A phenylalanine sits in the middle of a helix on today's target, with arginines and other aromatic residues around it. The protein comes from an unclassified Caudoviricetes virus and is annotated as containing a ribosomal protein L7Ae/L30e/S12e/Gadd45 domain.

Here is the target sequence: MKKEVELLKENMKKKRGTGRTRRMIFEAARQVFLEGRSVVIVAKTEASKVEIASQVTKYFNKSISNNIDVKSMEYSGEYLKSLDKDKVVLYDHYCFEQDLLDLMEKYTMYDK

And here is the starting minibinder, 64 residues long: MSLEEKAEEIVKRFHSSESVYEALRKAYKGLYEADDDKSLDFYMPLIVTLYDKLEELLEEEANQ

Predicted starting complex, target first:
């Protein structure tokens, strides 16, 4: 058993629910309202996309929420490659967790 | 008193869109500097309430 991988998994679980997704959503609103930018939030999955989109419309009025688009990595890969230069892109932290675990497994593969 | 009720009480003090813009900048600074869940839970409803107040004030100012 790779101790480092298990410690990383436990750290990721502890960091869940600390408000990272909420801070990202509120940063999106700040970019729209205070900086005059359009925002794309990238979620890992369609389920996460739906939940984040629901929270955006729950928290913010239409003048803000109409300028925040939410996409998922599952179904939007081609769109994300053709990024509009004028949009701010914010990634939900779940987008990277499995990639970090995979890299840690490779990095520790031959450790004792 | 709930955090939403506290937010409403704080926001009642603001009577111009300019003052709400300043309050938003300060509230976001607090949100990003927060190091615990209680601070995050304070600033999030405050910011939501400030946005609502700002829309109200901007509408009023546009009609004057």
């Amino acid at each position: 058993m790779k101790k480092e991988v298990e410690l990383l998994k436990e750290n990721m679980k502890k960091k869940r629910g600390t408000g990272r997704t909420r801070r990202m959503i509120f940063e999106a609103a700040r970019q729209v309202f205070l900086e005059g930018r359009s925002v794309v939030i990238v979620a890992k999955t369609e389920a996460s996309k739906v939940e984040i989109a629901s929270q955006v419309t729950k928290y913010f009025n239409k003048s803000i929420s109409n300028n925040i688009d939410v996409k998922s990595m599952e179904y939007s890969g081609e769109y994300l490659k053709s990024l509009d230069k004028d949009k701010v892109v914010l990634y939900d932290h779940y987008c990277f967790e499995q990639d970090l675990l995979d890299l840690m497994e490779k990095y520790t593969m031959y450790d004792k | 008193m709930s955090l939403e009720e506290k937010a409403e009480e704080i926001v009642k003090r603001f009577h111009s869109s300019e003052s709400v813009y300043e309050a938003l900048r300060k509230a976001y600074k607090g949100l990003y500097e927060a190091d615990d869940d209680k601070s995050l839970d304070f600033y999030m409803p405050l910011i939501v309430t400030l946005y609502d107040k700002l829309e109200e004030l901007l509408e009023e100012e546009a009609n004057q």

All the structures and binding effects you'll hear about were predicted by computer, and none was measured.

That phenylalanine is target F26, and at the start the binder surrounded it with Y28 and L31 from helix 2 and M44, I47 and V48 from helix 3. To one side, binder Y21, Y51 and L54 met target F33. To the other, binder L40 and D41 met target R23 and R22, respectively. A script chose the edits, always to the binder, and each design was compared with the best so far, which I'll call the baseline.

Following Y21R+D35E, the target was predicted to be bound better than by the starting design. Y21 had rested against target F33 and L34, which the arginine only grazed, and loop position 35 had no lasting contact before or after. Binder E55 gained a hydrogen bond to target S63, but the contacts don't really explain the gain. This became the baseline.

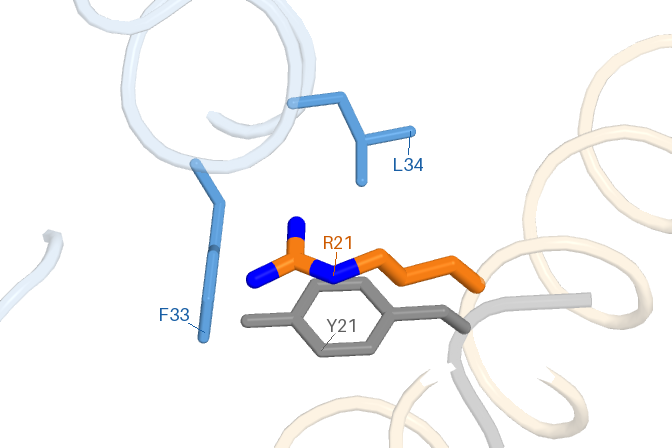
Y21R beside target F33 and L34, with the old side chain gray, the new one orange and target residues blue. Only one of the repeated predictions is pictured each time, with dashes for its possible hydrogen bonds; the text counts only contacts that most of the models share.

When L31D+D41E went in, predicted binding fell sharply, and the binder could not be placed reliably. L31 had lain against target F26, and D41 had formed a salt bridge with target R22. Glutamate kept that charge, so I suspect the carboxylate beside the aromatic ring, though the edits weren't separated.

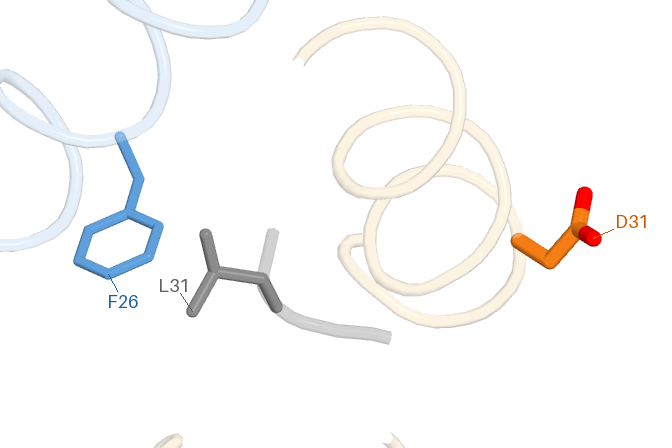
L31D near target F26, with the variant overlaid on the earlier pose.

The bottom line on A34W+L40Y was poorer predicted binding, with no dependable placement. The backbone of A34, in a loop, had hydrogen-bonded to target R23, and L40 had leaned on the same arginine. Two big rings may have crowded that corner.

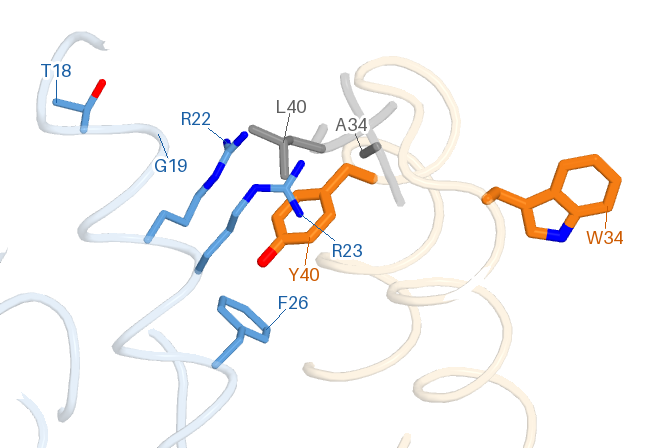
A34W and L40Y near target R22, R23 and F26.

Predicted binding under Y28F was severely impaired, and the binder's position became uncertain. Y28 had nestled against target F26 and R30 while hydrogen-bonding to their backbone. Phenylalanine lacks only the hydroxyl, which points to that group as an anchor.

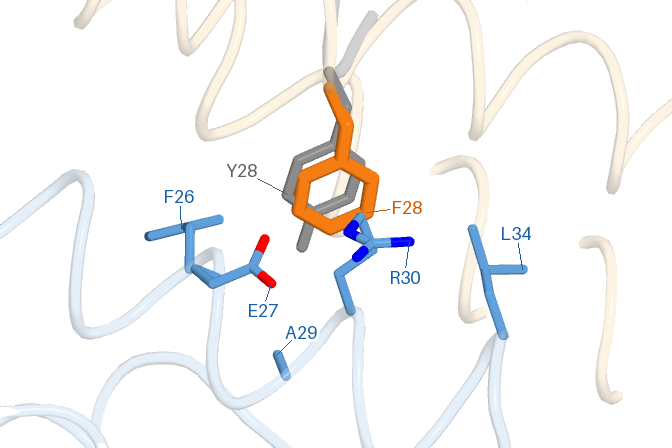
Y28F with target F26, A29 and R30.

Following Y28W+L58F, the target was expected to be bound far worse than by the baseline, with no trustworthy arrangement. Tryptophan can donate a hydrogen bond, but probably not from where the hydroxyl sat. L58, on helix 3, had only brushed target F33, and its share of the loss is unknown.

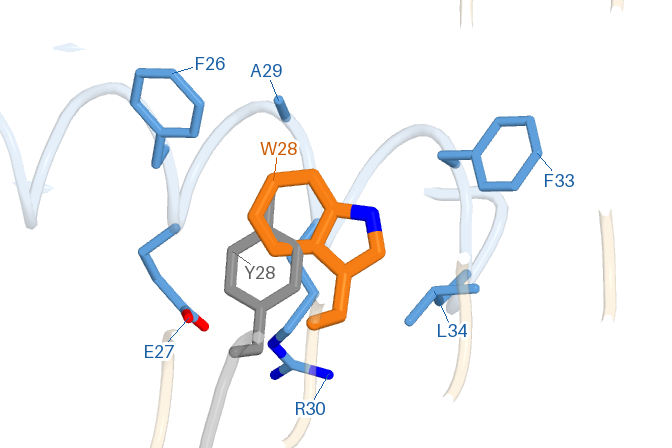
Y28W among target F26, R30 and F33.

With Y28F+M44F, computed binding went down. F28 still lay against target F26 and R30 and reached L34, but the hydrogen bonds were gone. M44 had spanned target R22, F26 and Y59, whereas F44 missed Y59. The loss was milder than with Y28F alone, for reasons the contacts leave unclear.

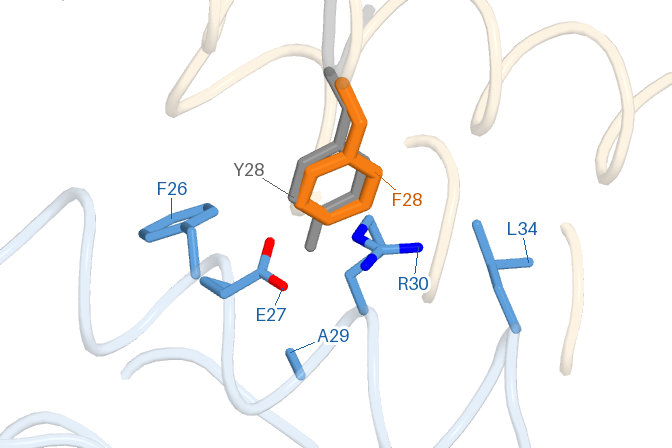
Y28F with target F26, R30 and L34.

For Y28Q+E55L, the upshot was poorer predicted binding. Glutamine stayed against target F26 and R30 and kept the hydrogen bond to the F26 backbone, but not to that of R30. Leucine, on helix 3, gave up E55's bond to target S63 and scarcely reached F33. Either loss could have mattered.

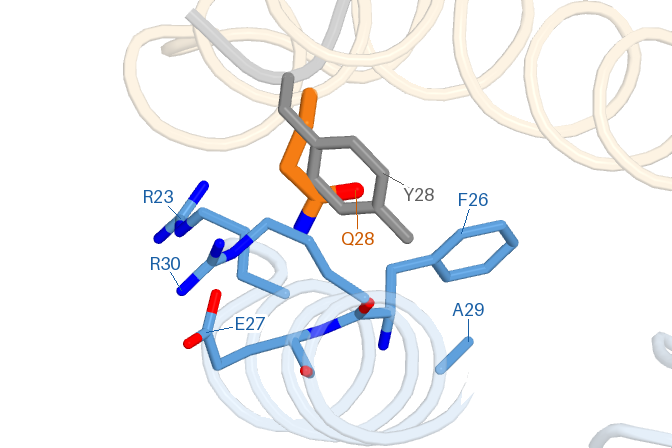
Y28Q with target F26, E27 and R30.

Binding under Y32H+A34K was predicted to be roughly preserved. Histidine, on helix 2, lost the tyrosine's hydrogen bond and contact with target E27, while K34 kept the backbone bond to target R23. So the E27 bond looked dispensable, though new contacts with target F33 and L34 may have compensated. The baseline stood.

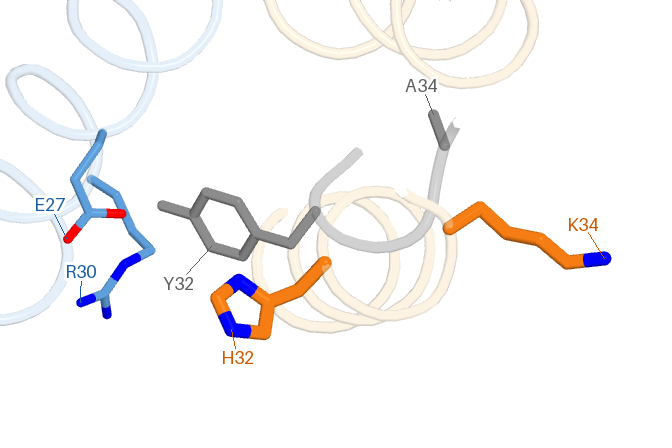
Y32H and A34K with target E27 and R30.

Following Y28F+E55R, the model had the target bound far worse than by the baseline and offered no convincing complex. The charge was reversed where E55 had met target F33 and S63, but losing the Y28 hydroxyl had already been enough for a drop like this.

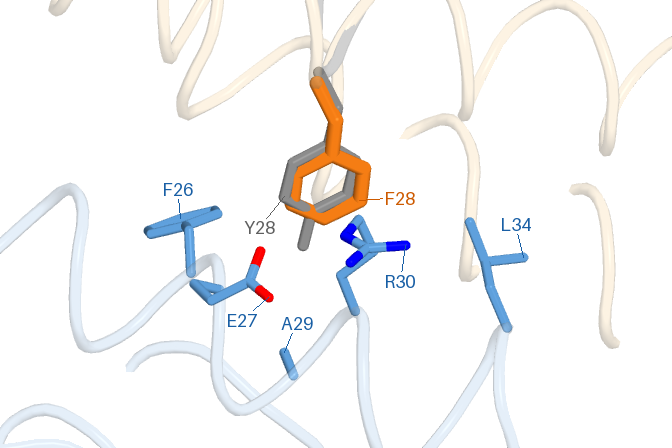
Y28F beside target F26, E27 and R30.

When D37K was made, predicted binding stayed about level. D37, early in helix 3, had just skimmed target G17, and lysine found no regular partner. Charge seemed to matter little here, and the edit wasn't kept.

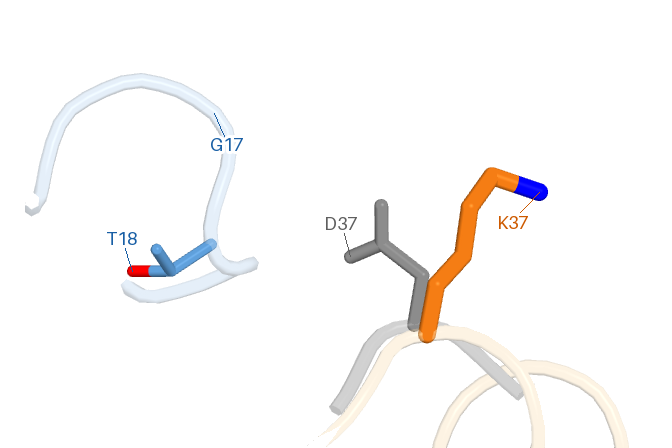
D37K near target G17 and T18.

The verdict on L31E+L54G was much poorer predicted binding, with the docking unresolved. One leucine had covered target F26 and the other F33. Both greasy contacts were removed at once, and glycine may also have loosened helix 3.

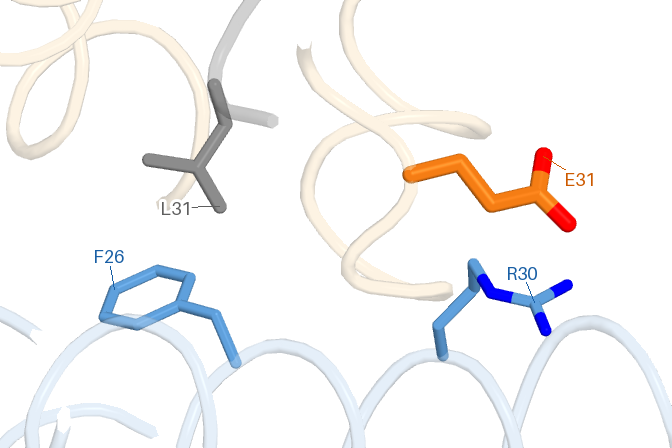
L31E near target F26 and R30, with the variant overlaid on the earlier pose.

Computed binding under K6R+M44L was impaired, and the binder had no well-defined position. K6, on helix 1, had been outside the interface. That makes M44L the likelier cause, since a shorter, branched leucine may not reach across target R22, F26 and Y59 as methionine did.

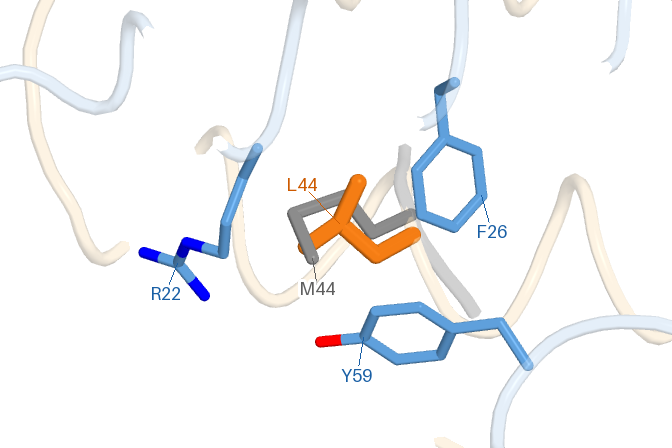
M44L with target R22, F26 and Y59.

Following L3I+P45A, the target was predicted to be bound far better than by the baseline. Neither position held on to the target before or after, and binder L40 even lost contact with target R23, so the contacts don't explain it. Replacing a proline may have steadied helix 3, which carries much of the interface, but L3I on helix 1 came with it. Both entered the baseline.

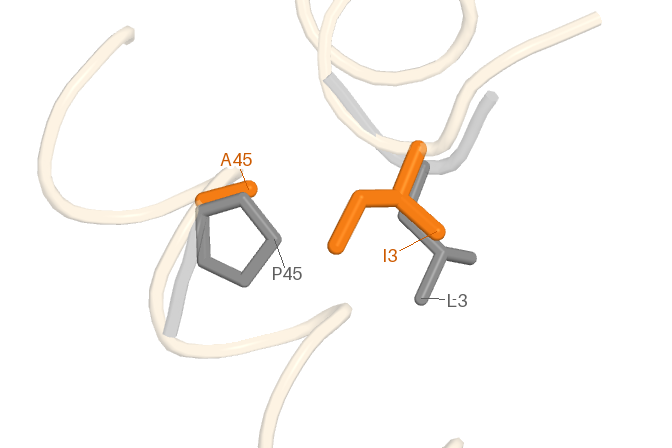
L3I and P45A, with no target residue close enough to draw.

With L40I, expected binding went down. Leucine had now been resting on target R22, whereas isoleucine only skimmed T18, R22 and R23, and binder L31 lost its side-on contact with R23. Branching nearer the backbone probably fitted these arginines less well.

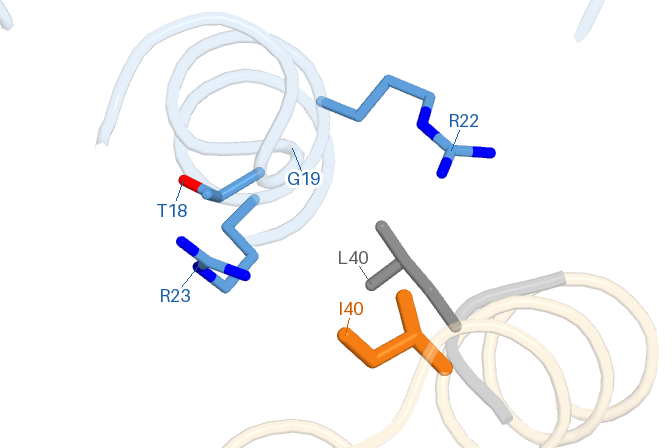
L40I with target T18, R22 and R23.

The bottom line on A34D+M44L was far poorer predicted binding, without a credible complex. A34 had only lightly touched target R23, while M44 had bridged R22, F26 and Y59. Leucine at 44 was again suspect, although the aspartate may have added to the damage.

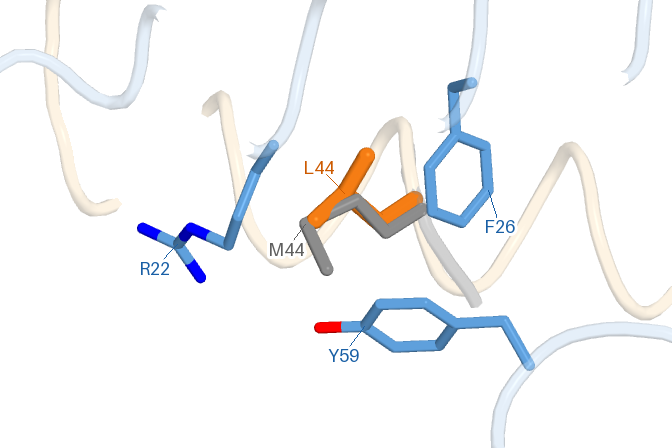
M44L beside target R22, F26 and Y59.

Predicted binding under V20A was improved. Neither residue engaged the target from this spot on helix 2, but binder L24 gained contact with target F33, L40 regained R23, and Y51 hydrogen-bonded to the backbone of target A29. Perhaps the smaller side chain let the helices settle. This became the baseline.

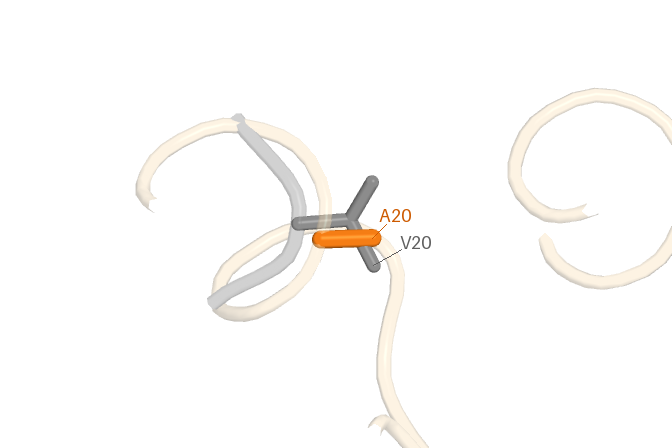
V20A, with no target residue near enough to show.

Following L31E+D52L, the target was expected to be bound far worse than by the baseline, with no reliable fit. L31 had covered target F26 and made a backbone hydrogen bond to R23, while D52, on helix 3, had merely grazed target N61. Acid at 31 again looked costly, though it was never tested alone.

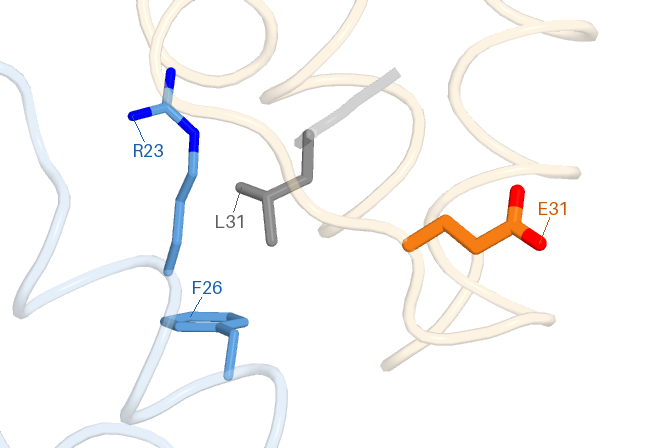
L31E near target R23 and F26, with the variant overlaid on the earlier pose.

When Y28F was made in this newer baseline, predicted binding dropped steeply. The ring still sat against target F26 and R30 and also touched L34, but without the backbone hydrogen bonds. Binder L31 and Y32 lost contacts with target R23 too. Ring contact evidently couldn't stand in for the hydroxyl.

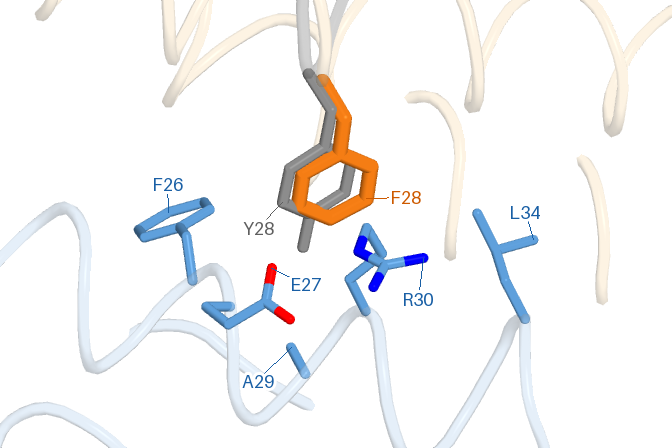
Y28F against target F26, R30 and L34.

The upshot of Y32R+L40E was essentially unaffected predicted binding. Arginine gave up the tyrosine's contacts with target R23 and E27, while glutamate formed salt bridges with R22 and R23, where leucine had simply leaned. Gains and losses may have cancelled, and the baseline stayed.

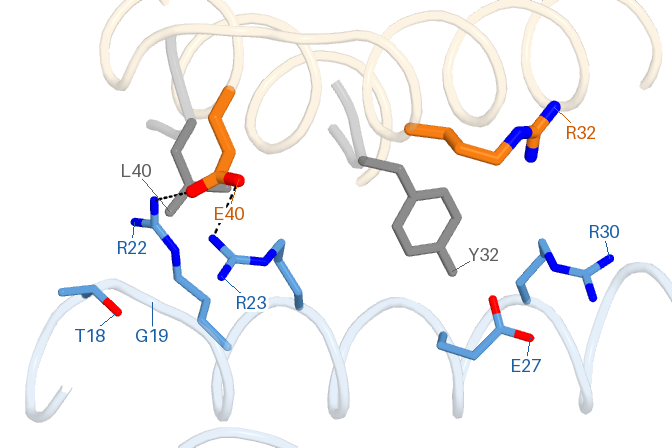
Y32R and L40E with target R22, R23 and E27.

The best design overall carried L3I+V20A+Y21R+D35E+P45A. It was predicted to bind far better than the starting design, with a confidently modelled interface.

Here is its sequence: MSIEEKAEEIVKRFHSSESAREALRKAYKGLYEAEDDKSLDFYMALIVTLYDKLEELLEEEANQ

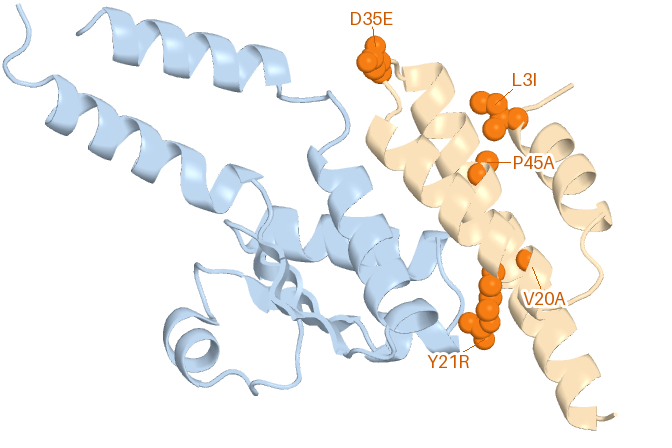
The final complex, with the target pale blue, the binder pale orange and side chains that differ from the start as orange spheres.

So what does this target want? Above all, the predictions favored tyrosine at binder position 28, with its ring against target F26 and R30 and its hydroxyl able to reach their backbone. They favored a hydrophobic rim around target F26, with leucine at 31 and flexible methionine at 44, alongside I47 and V48. Binder L24, Y51, L54 and L58 covered the patch around target F33, and D41 paired with target R22, though none of those was tested alone. Position 40 suited leucine, or glutamate when accompanied by Y32R, while 32 and 37 tolerated change.

The predictions argued against replacing Y28 and against isoleucine at 40. On the evidence of paired edits, they also disfavored acids at 31, leucine at 44 and bulky rings at 34 and 40 together. And they rewarded edits away from the contact surface, alanine at 20 and the pairing of isoleucine at 3 with alanine at 45, possibly because these helped the helices present the side chains already there.